User: The target is a flavodoxin-like domain-containing protein from Euryarchaeota.

Target sequence: MKTIIIYKSYHHMNTEKVARAMAETMNATLVRVEDVKPGELEGYELVGFGSGIYGGKTHRDILKLVDEIDPMDKKVFIFSTSGIHGENYHDLLIEKLKFKGAEIMGEFNCPGEVRPLGLNLDLKGPLGWFMGKNKGHPNEMDLNNARIFAESIIKS

Starting binder: QNYPEGNFTREELQAELQASAEKSKARIDEAYATYSDDEELEAAIHEILREFSDFVEYMMMEYLENQ

Predicted starting complex, target first:
């Protein structure tokens, strides 16, 4: 199944690590959302969309790309990294993809390190625990879970 | 939830994140005082942490996008 993975990731690379693990497993073309060209999705049967979670949802650049692409008869999957697990992070993206005619094959989320780089925050109690709990994530177990998920999508 | 937009300084980012942390801590303290059932307490704390996480990640994104 010819596959492209489209992702948004920043310099701390949480989502990029997941995207690369999936792309290796799927033998997929890997492209940053800002580098997607008109018509680039033609010829692909399976499209992956991934980002961190911002304000409880997929990155606005991914959402905007889906709004702008032509209706498609393709299989899609969605993935994300986040500081904490949430059930409905992908709901808006899924709604937009379904409106475009895509078939949703699955969703994946794993922990990503939350790092307010260079800022000194006074975090007490559960907040201190929360900000530290994802240190080192995505780790090898997370990446292996991403590979297992990617295999399940190919075999479905 | 209010998600500030635009260019802000690093000092403004620090202040916004710290204010959100302090508000979240107060909400956690209230949850401990409100819920005696372990499942209800865990759900309340998880929701507070999720909202804080969503805000932190948003503010970092908005800061980086406007540099």
């Amino acid at each position: 199944m010819k596959t492209i993975i489209i992702y948004k990731s920043y310099h701390h690379m949480n989502t990029e690590k997941v995207a690369r693990a999936m792309a290796e497993t799927m033998n997929a073309t890997l492209v940053r959302v800002e580098d997607v060209k008109p018509g680039e999705l033609e010829g692909y049967e399976l499209v992956g969309f991934g980002s961190g979670i911002y304000g409880g949802k997929t990155h606005r650049d991914i959402l905007k790309l889906v709004d702008e692409i032509d209706p498609m008869d393709k299989k899609v999957f969605i993935f994300s990294t986040s500081g904490i697990h949430g059930e409905n992070y992908h709901d808006l993206l899924i709604e937009k993809l379904k409106f475009k005619g895509a078939e949703i094959m699955g969703e994946f989320n794993c922990p990503g390190e939350v790092r307010p780089l260079g800022l000194n925050l006074d975090l007490k109690g559960p907040l201190g625990w929360f900000m530290g709990k994802n240190k080192g994530h995505p780790n090898e177990m997370d990446l292996n879970n991403a590979r297992i998920f990617a295999e399940s999508i190919i075999k479905s | 939830q209010n998600y500030p937009e635009g260019n802000f300084t690093r000092e403004e980012l620090q202040a916004e994140l710290q204010a959100s942390a302090e508000k979240s801590k107060a909400r956690i303290d209230e949850a401990y005082a409100t819920y005696s059932d372990d499942e209800e307490l865990e759900a309340a704390i998880h929701e507070i942490l999720r909202e804080f996480s969503d805000f932190v990640e948003y503010m970092m994104m908005e800061y980086l996008e406007n540099q």

All structures and changes in binding here are predictions, not measurements.

The first trial is H46Q. Binder H46 packs against target I84 and hydrogen-bonds to the backbone of H85. Is the predicted result stronger binding, weaker binding or no change?

Expert: Weaker binding is predicted. Q46 only grazes I84 and loses the hydrogen bond, so histidine's ring probably fits this target loop better.

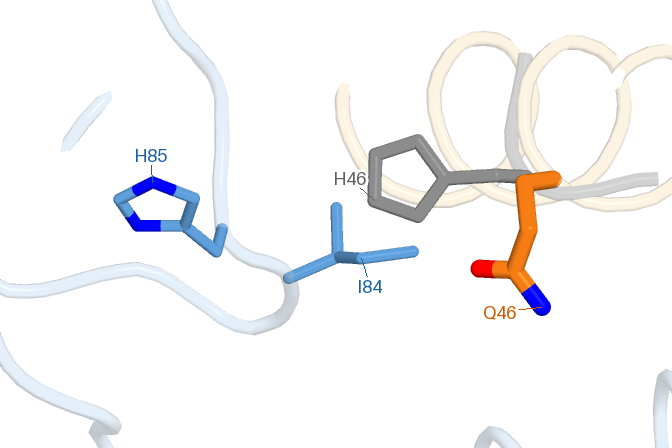
H46Q beside target I84 and H85, with the old side chain gray, the new one orange and target residues blue. Here and below, any dashes link polar atoms that lie close in one sampled model; the text counts only contacts that most of the models share.

User: Binder M60 rests on target P116. Should we expect M60Q to improve binding?

Expert: No, expect no meaningful change. Q60 keeps P116 and adds packing and a backbone hydrogen bond with target L117, perhaps just offsetting the cost of burying an amide. M60 stays.

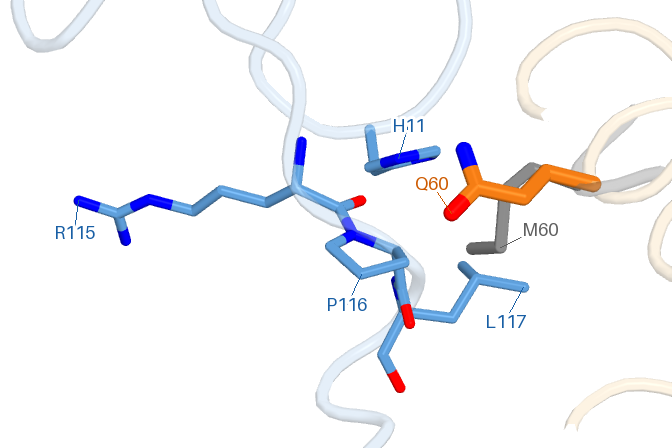
M60Q with target H11, R115, P116 and L117.

User: Binder L64 lies against target Y10 and H11. Would one expect weaker binding from L64Q?

Expert: No, comparable binding is anticipated. Q64 hydrogen-bonds to H11 and touches target L117, apparently an even trade. L64 stays.

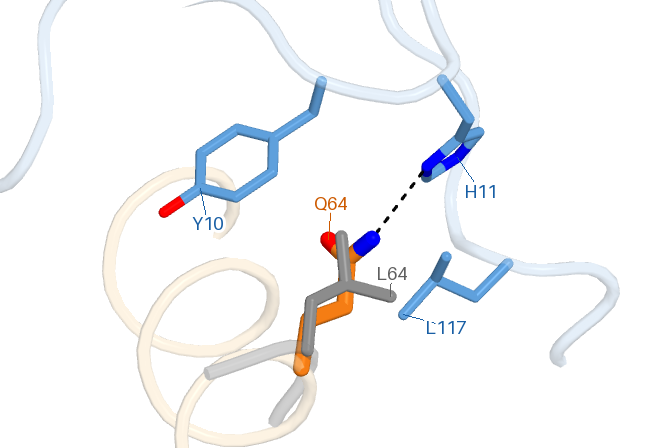
L64Q with target Y10, H11 and L117.

User: Next come H46W and E62W together. Binder H46 contacts target I84 and H85, and binder E62 forms a salt bridge with target R60. Is the prediction stronger, weaker or unchanged?

Expert: Much weaker in the prediction, with no reliable pose from which to read contacts. Added bulk or the loss of the charge pair could be responsible.

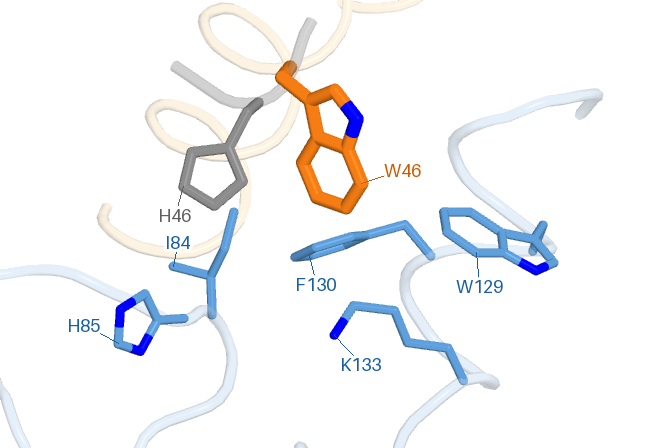
H46W with target I84, H85, W129, F130 and K133.

User: Y3, in a binder loop, packs against target G55. Should we expect Y3H to help?

Expert: No, expect a large decline. H3 finds no stable contact, and the hydrogen bonding of binder D54 around G55 rearranges. Tyrosine's larger ring may be needed to reach the glycine.

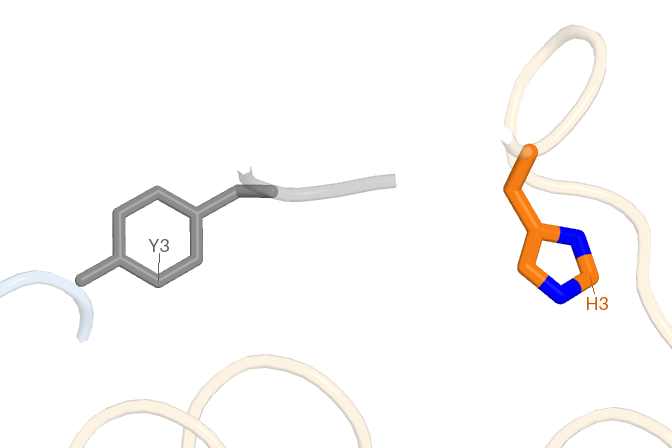
Y3H, with the old binder laid onto the new pose and no target residue near enough to draw.

User: Would E62Y, replacing only the binder's salt-bridge partner for target R60, be expected to bind less well?

Expert: Yes, far weaker binding is predicted. Y62 makes no lasting contact, and the backbone hydrogen bond between binder D54 and target G55 disappears. The charge pair seems important, which may also help explain the tryptophan result.

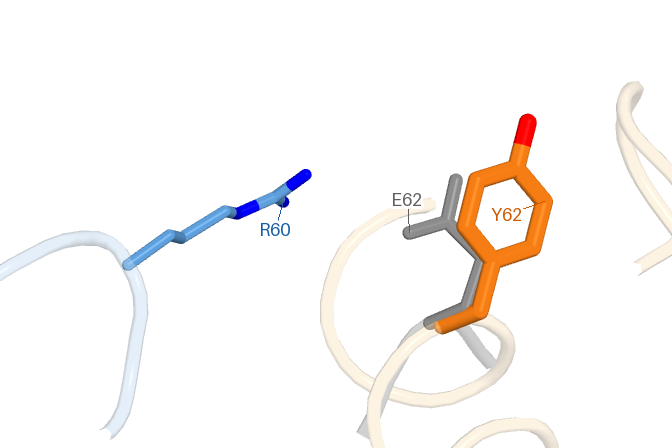
E62Y with target R60.

User: Binder R50 touches target I84, while binder D54 sits on target G55 and G56, bonded backbone to backbone with G55. How do the predictions sort R50K with D54N: stronger, weaker or unchanged?

Expert: Predicted stronger, and this becomes the current lead. K50 touches I84 and target Y89, N54 keeps the aspartate's contacts, and binder E57 gains a hydrogen bond to the target G83 backbone. A neutral amide may be easier to bury against glycines, though the two substitutions' effects cannot be separated.

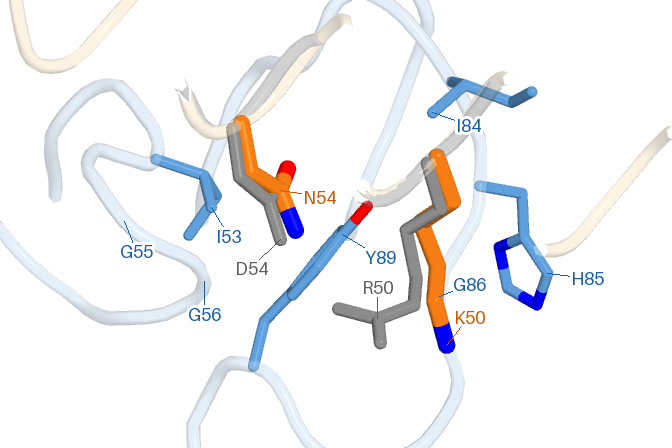
R50K and D54N with target G55, G56, I84 and Y89.

User: Binder I28 packs against target P126 and L127. Should we expect an improvement from I28E?

Expert: Yes, improvement is expected, and it is carried forward. E28 has no steady contact, while the first helix shifts its grip from target L117 and L119 toward L121 and D122. These contacts do not readily explain the gain.

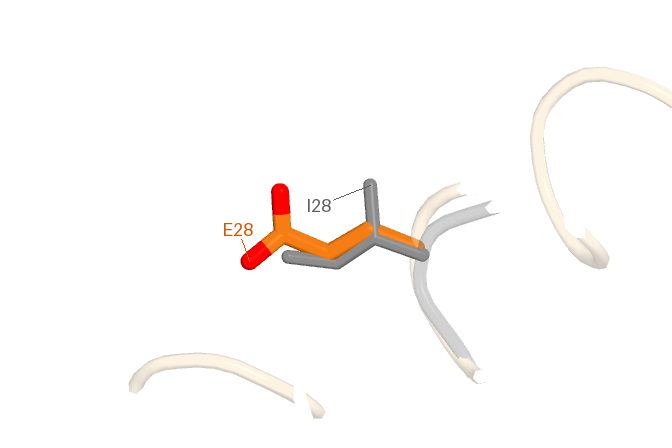
I28E, with the old binder laid onto the new pose and no target residue near enough to draw.

User: Now E28I, S53Y, V56L and Y58W. Binder E28 has no stable partner, S53 touches target I84 and F130 and bonds to the I84 backbone, V56 touches F130, and Y58 touches target Y54. Would one expect weaker binding than with the current lead?

Expert: No, better binding is anticipated, making this the current lead. Y53 spreads across target S82, G83, I84, V114 and F130 and hydrogen-bonds to the G83 backbone. I28 regains target P126, L56 reaches M131, and W58 covers Y54 and G55. Larger side chains plausibly fill the interface better, but the credit belongs to the set.

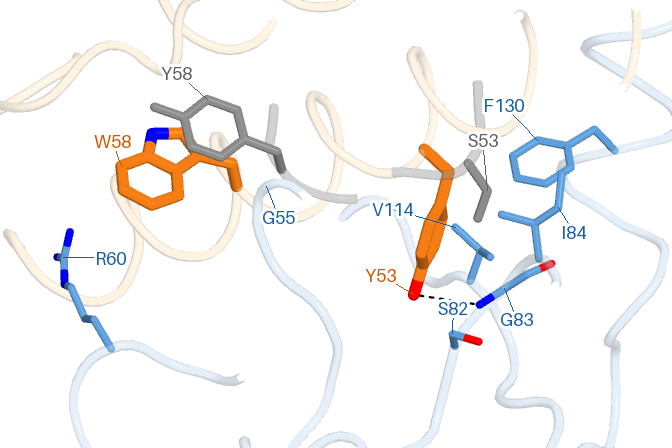
S53Y and Y58W with target G55, S82, G83, I84, V114 and F130.

User: Binder F52 nestles against target L127 and F130. Is F52Y predicted to be stronger, weaker or the same?

Expert: Predicted weaker, so F52 stays. Y52 touches target L123 and L127 but leaves F130, and binder Y53 loses its bond to target G83. The hydroxyl probably suits this hydrophobic patch poorly.

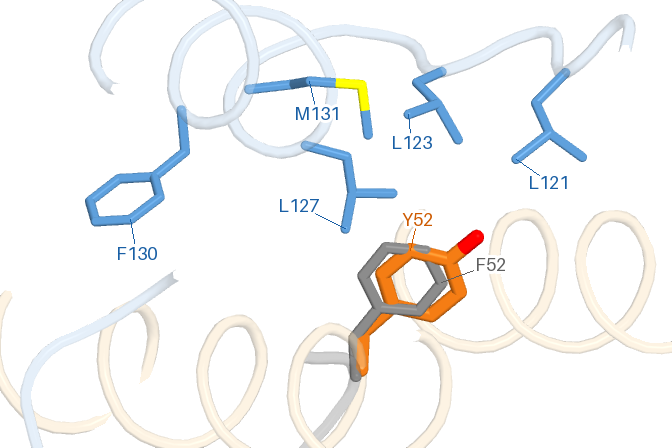
F52Y with target L123, L127, F130 and M131.

User: Consider R10S, Q18R, L49I and E65R. Binder R10 bonds to the target backbone at L117 and G118, and Q18 at D122. Binder L49 touches target F130, and E65 pairs with target K8 and bonds to Y10, though near acidic D61. Should we expect binding to improve?

Expert: No, expect a steep decline. S10 and R18 lose those hydrogen bonds, although I49 adds contact with target I84 and P126. R65 pairs with target D61 but abandons K8 and approaches positively charged R60. The lost polar anchors may together outweigh the gains.

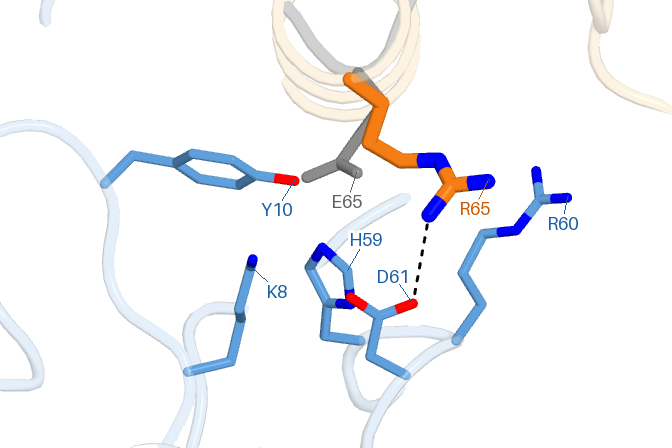
E65R with target K8, Y10, R60 and D61.

User: Binder Y53 spans target S82 to I84, V114 and F130, and binder W58 covers target Y54 and G55. Would Y53F with W58M be expected to bind less well?

Expert: Yes, much weaker binding is expected. M58 keeps the same partners, but F53 touches only target F130 and M131. Tyrosine's hydroxyl likely holds the ring against the G83 loop, though losing tryptophan's broad surface may also matter.

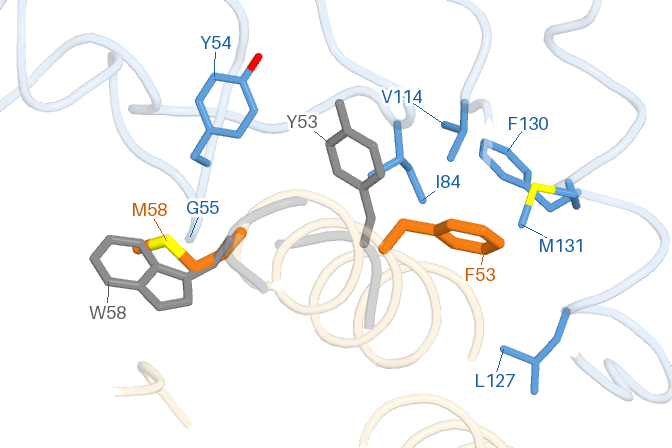
Y53F and W58M with target Y54, G55, I84, F130 and M131.

User: Next are Q14N, K25Y, L49Y and E65L. Binder Q14 bonds to the target N120 backbone, K25 touches target K124, L49 touches F130, and E65 engages K8 and Y10. Is the prediction stronger, weaker or unchanged?

Expert: Far weaker by prediction. N14 keeps its bond, Y25 bonds to the K124 backbone, and both new tyrosines reach target L127. L65 retains only packing on Y10. The K8 salt bridge is gone again, making it a suspect, though it is never removed in isolation.

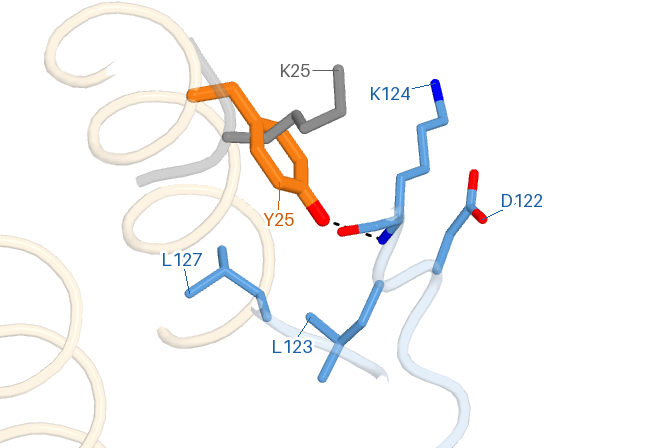
K25Y with target D122, L123, K124 and L127.

User: Should we expect a gain from R10L, L13F, F52N and L56S? Binder R10 grips target L117 to L119, L13 touches L119, F52 touches L127 and F130, and L56 touches M131.

Expert: No, expect a decline. L10, F13 and S56 have no stable contacts, and N52 only brushes target L127 and M131. Leucine cannot supply arginine's hydrogen bonds, and small polar residues probably cover the hydrophobic patch poorly.

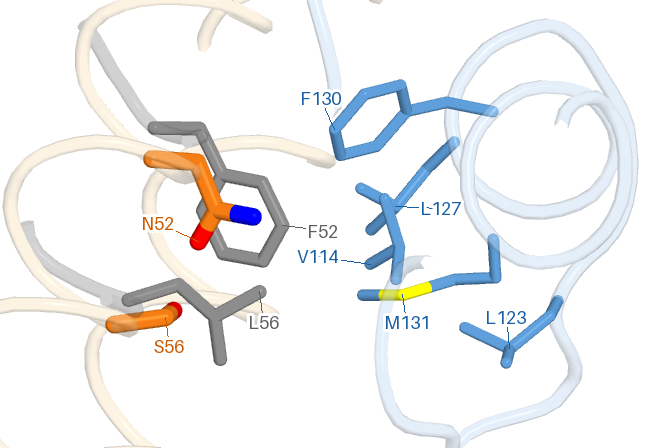
F52N and L56S with target L123, L127, F130 and M131.

User: Take Q18E, Y53A, L56V and W58F. Binder Q18 bonds to the target D122 backbone, Y53 lies along the G83 loop, L56 touches M131, and W58 covers Y54 and G55. Would one expect weaker binding?

Expert: Yes, far weaker binding is predicted. E18 puts a negative charge beside target D122, and A53 keeps only I84 and F130. V56 moves to target L127 and F130, while F58 keeps its partners. Repulsion and lost packing could both contribute.

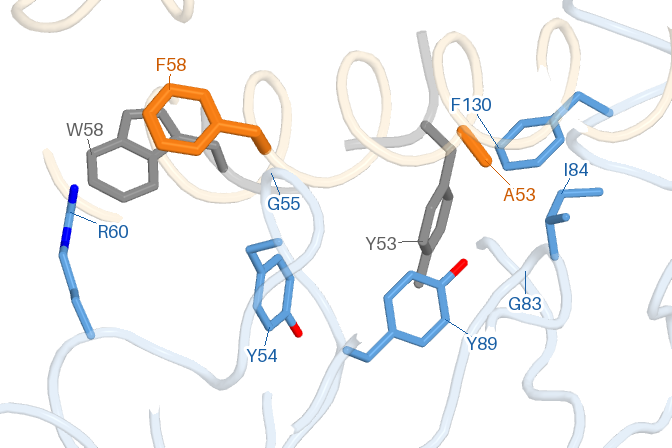
Y53A and W58F with target Y54, G55, G83, I84 and F130.

User: Binder M61 sits among target Y10, Y54 and H59. Is M61L predicted to be stronger, weaker or unchanged?

Expert: Predicted weaker. L61 keeps those neighbors and adds target R60, but binder L64 and E65 lose packing on Y10, and E65 switches from target K8 to R60. Branched leucine may fit less easily than flexible methionine.

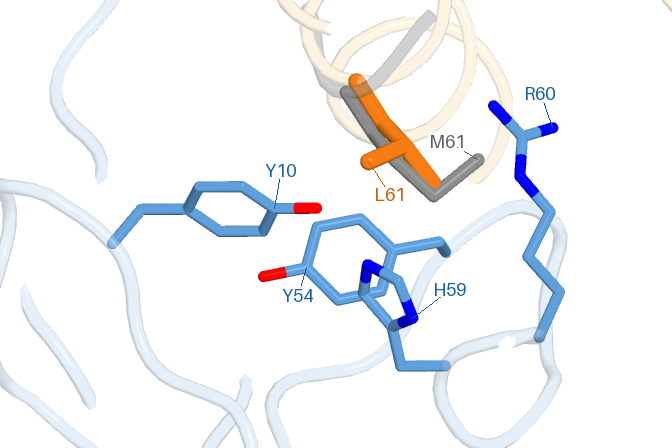
M61L with target Y10, Y54, H59 and R60.

User: Which design is best overall, and what does this target want?

Expert: The best carries R50K, S53Y, D54N, V56L and Y58W, with I28 restored. It has a confidently modelled interface and is predicted to bind far better than the start.

Final binder: QNYPEGNFTREELQAELQASAEKSKARIDEAYATYSDDEELEAAIHEILKEFYNFLEWMMMEYLENQ

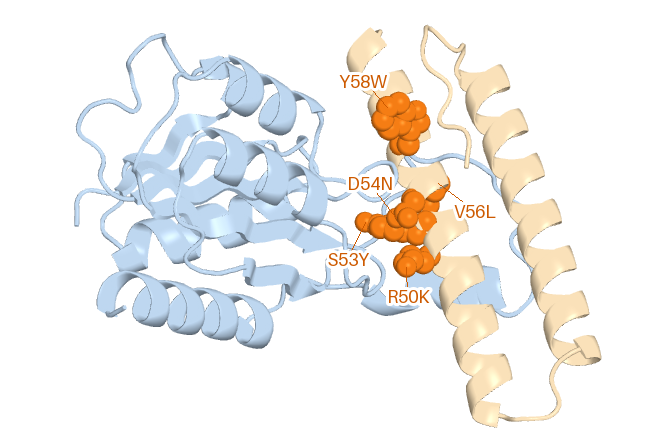
The final complex, with the target pale blue, the binder pale orange and side chains that differ from the start as orange spheres.

The predictions favor a second helix with large, well-fitted side chains: Y53 bonding to target G83, F52 and L56 on the hydrophobic L127, F130 and M131, W58 over target Y54, and flexible M61 among the target's rings. Around these they favor binder H46 at target H85, Y3 and N54 at G55, and acidic E62 and E65 facing R60 and K8. On the first helix, hydrogen-bond donors R10 and Q18 suit the target backbone from L117 to D122. Support for binder positions 10, 18, 54, 56, 58 and 65 comes only from grouped substitutions.

Binder positions 60 and 64 each tolerate glutamine, and 28 accepts glutamate. The predictions argue against removing the salt bridges, adding polarity at 52, stripping the hydroxyl or ring from 53, or placing an acid beside target D122.